# Side-chain changes in a minibinder for an Ead/Ea22-like protein

The target is an Ead/Ea22-like family protein from Enterobacteriaceae.

Target sequence: MSNIDKQKLREEFKMMQECYSDPADRERQVIYIAAEALLDELEAKGKSIDFLKDQLAQLANFNPDWDKLEAATDSLREHMAKLSSTEKRIAELEAREVVLPSTQDVHPLGPQSAKIFCEFHRSIVNRCTDEIRKVGVKVSIKGN

Starting binder: QTKKENKEKKEKYRAILHAALKSKLKEILKRVDDSDDEDEQERLLETAVELVEEFIELAKKVDEAVASGSEDEVEELIEEIEELLR

Co-folded model of the target and the binder:
């Protein structure tokens, strides 16, 4: 998933959080807050992997004395610990099972504008589900 | 005299051992680059960090063995490092 795709998805999760800021929409809002948090943790995992790769590559291409090599390994171990902590947070978020709201009509006998909103909402939910599933996270849609 | 000889031996072994570590790290990093699985990448990176840490521990023992004049211990430690990097 490209950096542009991740940023677009993050902005959509933020938009949905604002759309559901009313207390009556709290259950729906919490789902999008959790989805954004999961995306943040997945991005942090990728950045940590890239950092570790770069640091190990520097060691592989330089000829440092043992004191500098030892200091570099302290930094490497610290970042491995950060990566492990990130994975624990990802596992906690995944264990909650992200359940997106139903794509059914919000107003059974509502006006045409309510139907358009339901179609827009359904499109967003389906796309979010697809993108989250691409990274291997379990996602279900209520009533599916 | 002896201090100078020990320093030259330590520098010689450090160069040889560092070249071996660099070769192993490049091998692991190639496997990381070839992988599309972030969990596998993390496992490989953990292995690399563990290897560097264990390598430093053994390399320090080589320095001590050189300083004490224990040629048999130096040979044993070099074999242990070669096995670590296999």
């Amino acid at each position: 998933m490209s950096n542009i795709d991740k940023q677009k998805l993050r902005e959509e999760f933020k938009m949905m959080q604002e759309c559901y800021s009313d207390p009556a929409d709290r259950e729906r809002q919490v789902i999008y807050i959790a989805a954004e948090a999961l995306l943040d943790e997945l991005e942090a995992k990728g950045k940590s992997i890239d950092f570790l790769k770069d640091q190990l590559a520097q060691l592989a291409n330089f000829n440092p004395d043992w004191d500098k090599l030892e200091a570099a390994t302290d930094s490497l171990r610290e970042h491995m610990a950060k990566l492990s902590s990130t994975e624990k947070r990802i596992a906690e978020l995944e264990a909650r099972e992200v359940v997106l709201p139903s794509t059914q009509d919000v107003h059974p006998l509502g006006p045409q504008s309510a139907k358009i909103f339901c179609e827009f909402h359904r499109s967003i939910v389906n796309r979010c589900t697809d993108e989250i599933r691409k990274v291997g996270v379990k996602v279900s849609i209520k009533g599916n | 005299q002896t201090k100078k000889e020990n320093k030259e031996k330590k520098e010689k072994y450090r160069a040889i051992l560092h070249a071996a570590l660099k070769s192993k790290l490049k091998e692991i990093l190639k496997r990381v680059d070839d992988s599309d699985d972030e969990d596998e990448q993390e496992r490989l990176l953990e292995t690399a960090v563990e290897l560097v840490e264990e390598f430093i521990e053994l390399a320090k023992k080589v320095d001590e063995a050189v300083a004490s004049g224990s040629e048999d211990e130096v040979e044993e430690l070099i074999e242990e490092i070669e096995e670590l990097l296999r």

All structures and effects on binding here are computational predictions, not measurements.

## Helix 1 and the middle of helix 2

The starting binder is the first reference, the best design so far. How does a mutant with L21F in helix 1 and F55Y in helix 2 compare?

Result: Computed binding is essentially unchanged. Binder L21 only grazes target L69, and F21 finds no lasting contact. Y55 lies against target W66 as F55 does, preserving an aromatic pairing. Neither replacement is kept.

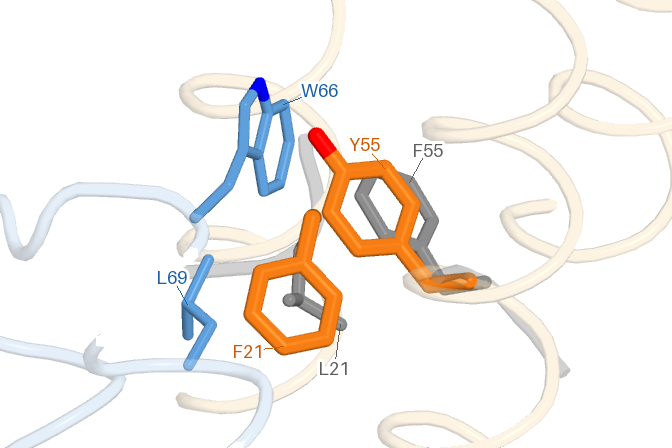
L21F and F55Y near target W66 and L69, with old side chains gray, new ones orange and target residues blue. Throughout, dashed lines are the polar contacts of just the one model drawn; some don't hold up in repeat predictions, and the text doesn't count them.

What does K26N, in binder helix 1, do?

Result: Computed binding holds level. The lysine rests on target A60, while the shorter asparagine only brushes A60 and N61, suggesting that this contact contributes little. K26 stays.

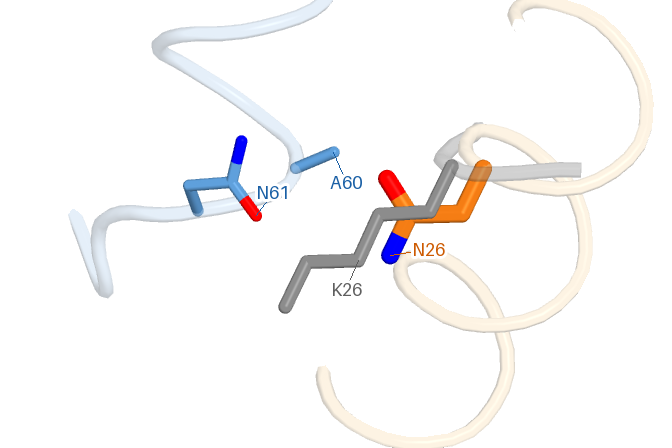
K26N beside target A60 and N61.

What is the effect of V32A, further along helix 1?

Result: The replacement is expected to make little difference. Alanine gives up most of valine's contact with target K53, though a new hydrogen bond from binder Q41 to K53 may compensate. V32 stays.

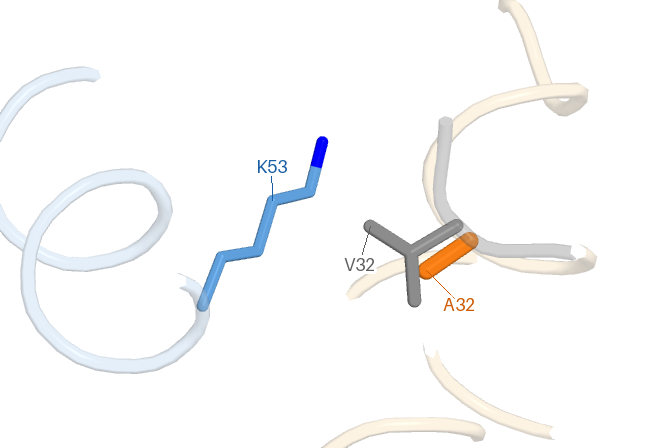
V32A beside target K53.

How does the helix 2 mutant E46D fare?

Result: Computed binding hardly moves. Although shorter, aspartate keeps both the salt bridge to target R77 and the contact with M80. The reference retains E46.

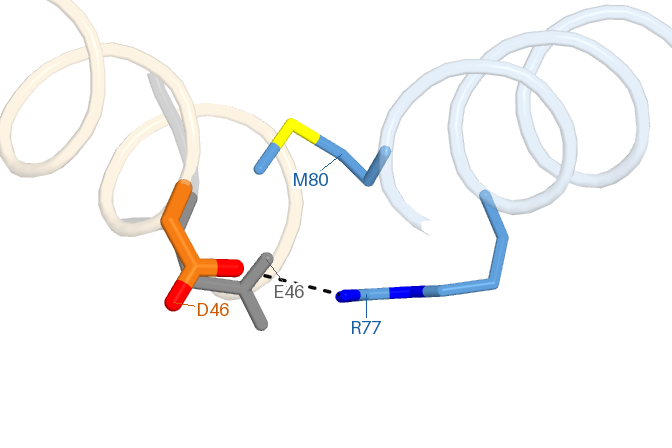
E46D with target R77 and M80.

## The start of helix 2 and the neighbouring helix

What happens when Q41Y and L45A are combined in helix 2?

Result: Computed binding falls sharply, and both are dropped. In the reference, binder Q41 skims target I49, while L45 nestles against target I49, L52 and K53. The mutant cannot be placed reliably on the target. Losing leucine's hydrophobic bulk is a plausible cause, but the large tyrosine could also interfere.

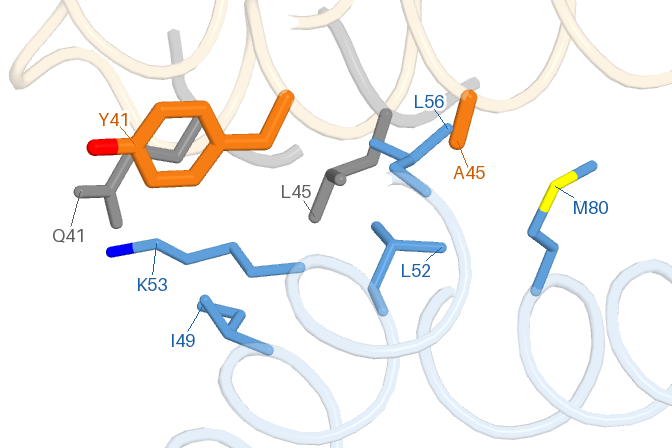
Q41Y and L45A near target I49, L52, K53 and L56.

What about L25T in helix 1 together with E38K in helix 2?

Result: The pair is expected to hurt and is discarded. T25 keeps leucine's contact with target A60 and adds L56, while binder K26 loses A60. K38 touches target I49 as E38 does. Threonine may suit this nonpolar patch less well, or the reversed charge may be unwelcome near target K45; the mutant cannot separate these effects.

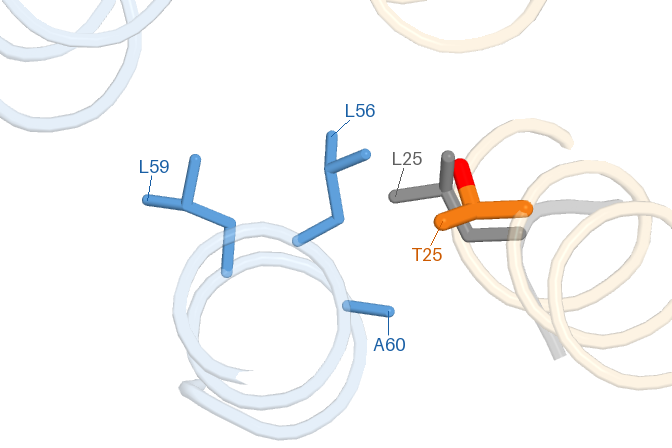
L25T with target L56, L59 and A60.

How does E42I, early in helix 2, compare?

Result: Computed binding goes up, and this mutant becomes the reference. Binder E42 lies against target L83 and E87, bringing like charges together. Isoleucine keeps both contacts and also reaches target I49. Less repulsion and more hydrophobic contact probably explain the gain, which comes despite binder H18 losing its hydrogen bond to target N63.

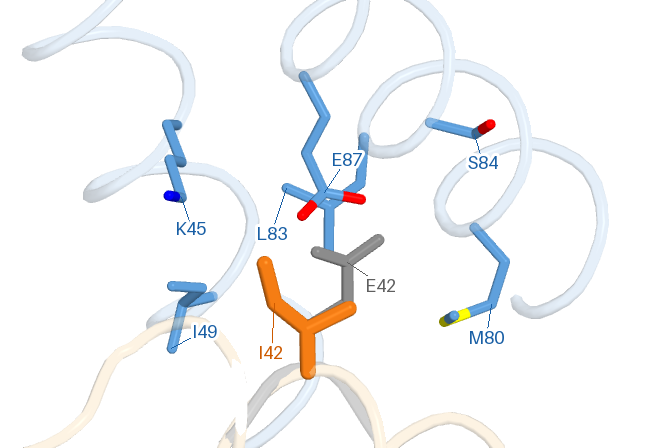
E42I among target I49, L83 and E87.

What does L17I, in helix 1, do?

Result: No real shift in binding is predicted. Both residues lean on target W66, and their similar size and nonpolar character apparently serve equally well. L17 stays.

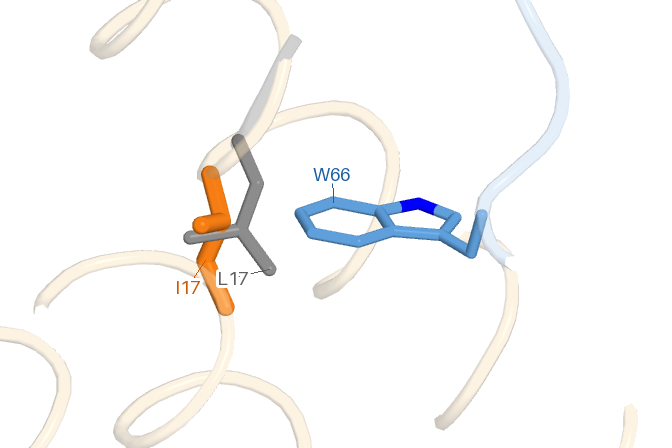
L17I beside target W66.

## The hydrophobic face and its rim

How does the helix 2 pair V52R and F55M fare?

Result: It is expected to hurt badly, and neither replacement is kept. In the reference, binder V52 meets target L59 and L69, and F55 meets W66. The mutant has no dependable modelled position. A charge among leucines is probably costly, though losing the aromatic ring may matter too.

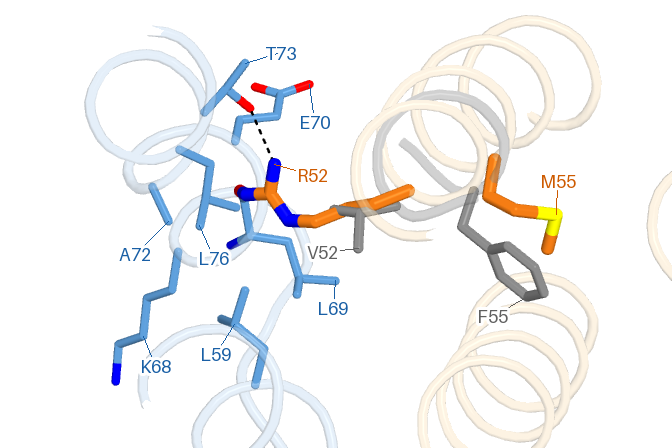
V52R and F55M near target L59, L69, T73 and L76.

What happens with V32D, in helix 1?

Result: Computed binding stays about where it is. Aspartate turns valine's contact with target K53 into a salt bridge, but binder D39 loses its bridge to target K45, and binder L21 leaves target L69. These changes may cancel out. V32 remains.

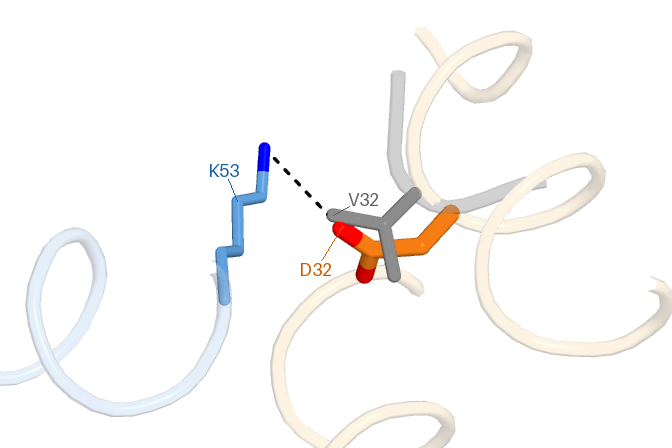
V32D beside target K53.

What follows from combining V49A and F55Y in helix 2?

Result: Computed binding goes down, so both are set aside. Binder V49 touches target L76 and M80, but alanine reaches only M80. Position 55 shifts from target W66 to L69, and binder L17 also loses W66. Since F55Y is tolerated alongside L21F, the smaller residue at 49 is the likelier cause, though it is not tested alone.

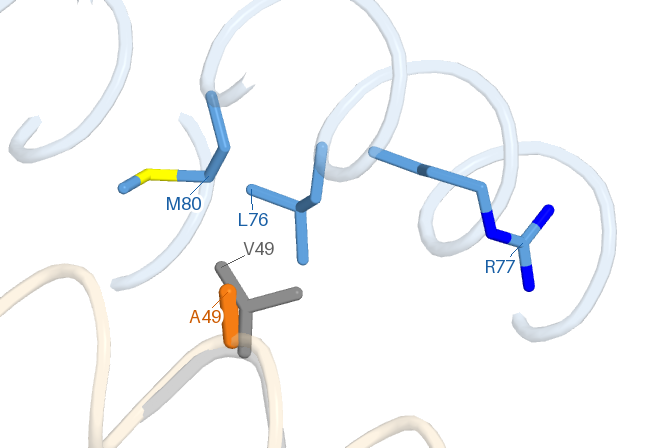
V49A with target L76, R77 and M80.

What is the effect of V52W alone?

Result: This replacement is expected to hurt, and it is not kept. Tryptophan retains valine's contacts with target L59 and L69, adds T73 and L76, and hydrogen-bonds to T73. Meanwhile, binder L17, L21 and L25 lose contacts with target W66, L69 and L59, respectively. The rigid ring may be too bulky, and a wider reach evidently need not mean a better fit.

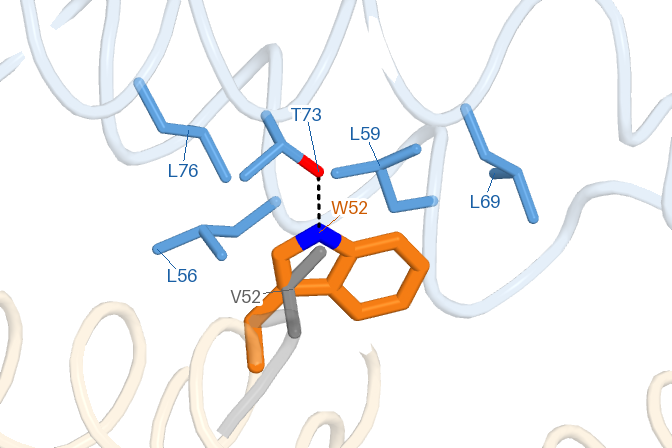
V52W among target L59, L69, T73 and L76.

How does a mutant carrying V49I and V52M compare?

Result: Computed binding rises, and the pair joins E42I in a new reference. Binder I49 adds target R77 to the L76 and M80 contacts, while M52 adds target T73 to L59 and L69. Modestly larger nonpolar side chains may fill the space better, with methionine bending where tryptophan cannot. Neither replacement can be credited alone. The same helix 1 contacts disappear as with V52W, so those losses by themselves do not explain the tryptophan result.

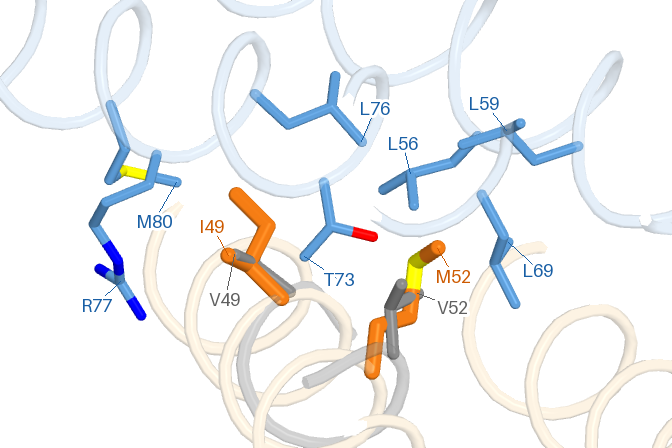
V49I and V52M with target L59, L69, T73, L76, R77 and M80.

## Along both binder helices

What does T2S, at the start of helix 1, do?

Result: It is expected to be neutral. Neither threonine nor serine stays in touch with the target, leaving little for the replacement to alter. T2 stays.

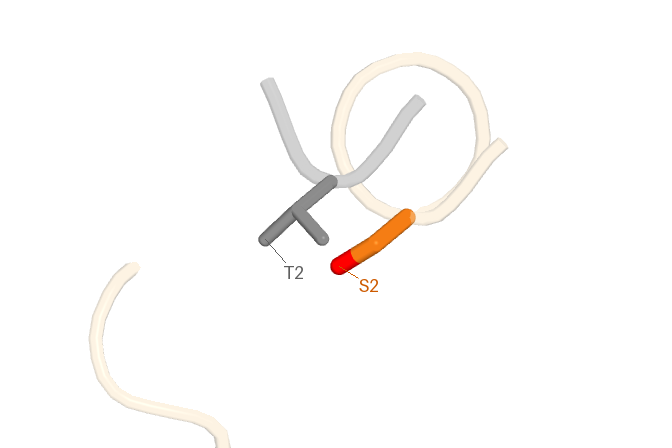
T2S, with no target residue close enough to be drawn.

How does E46D fare in the present reference?

Result: Computed binding is again steady. Aspartate preserves the salt bridge to target R77 and the M80 contact, so either acid seems adequate. Binder H18 and K22 lose contacts with target P64 and N61, respectively, at no evident cost. E46 remains.

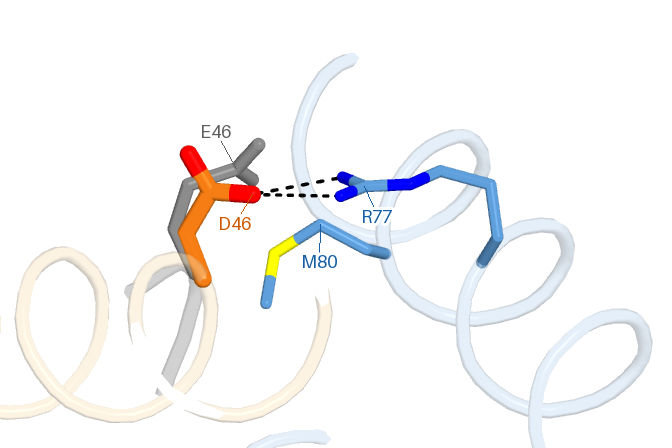
E46D with target R77 and M80.

What about K22S, in helix 1?

Result: Predicted binding is much the same. Lysine lies along target A60 and N61. Serine loses N61 but still touches A60 and hydrogen-bonds to its backbone, apparently an even trade. K22 stays.

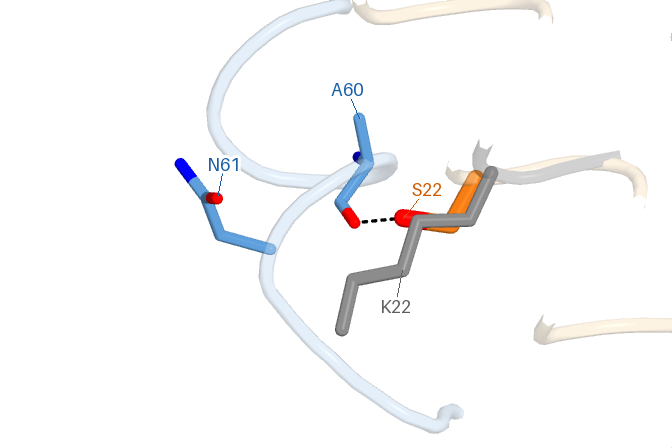
K22S beside target A60 and N61.

What happens with R14Y in helix 1 and I49Y in helix 2?

Result: Computed binding drops steeply, and both are rejected. In the reference, binder R14 rests on target W66, and binder I49 fits against target L76, R77 and M80. No trustworthy arrangement emerges for the mutant. Tyrosine may overfill the space at 49, but R14Y could share the blame.

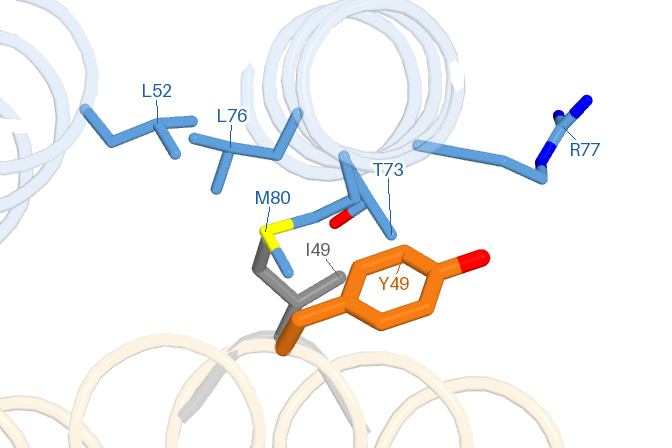
I49Y near target L76, R77 and M80.

## What the target wants

The best design carries E42I, V49I and V52M. Its computed binding is far better than that of the starting binder, and its interface is modelled with confidence.

Final binder: QTKKENKEKKEKYRAILHAALKSKLKEILKRVDDSDDEDEQIRLLETAIELMEEFIELAKKVDEAVASGSEDEVEELIEEIEELLR

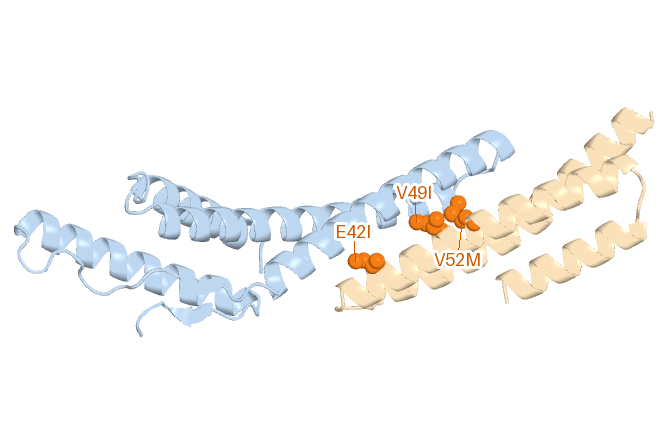
The whole final complex, with the target pale blue, the binder pale orange and side chains that differ from the start as orange spheres.

The predictions favor a nonpolar stripe along binder helix 2. Isoleucine at 42 suits target I49 and L83 without placing an acid beside E87. Binder L45 covers target I49 and L52, while the pairing of isoleucine at 49 and methionine at 52 spans target L59, L69, T73, L76 and M80. An aromatic residue at 55 meets target W66.

Around this stripe, either acid at binder 46 pairs with target R77. Binder D33, E53 and K60 form salt bridges with target K53, R77 and E70, respectively, though their importance is untested. Binder positions 2, 17, 21, 22, 26 and 32 tolerate the replacements tried, without predicted gain.

The predictions argue against tryptophan at binder 52. With less certainty, because each comes in a pair of replacements, they also argue against arginine at 52, alanine at 45 or 49, tyrosine at 49, and L25T combined with E38K. Overall, they favor medium-sized hydrophobic side chains in the centre and complementary charges at the rim.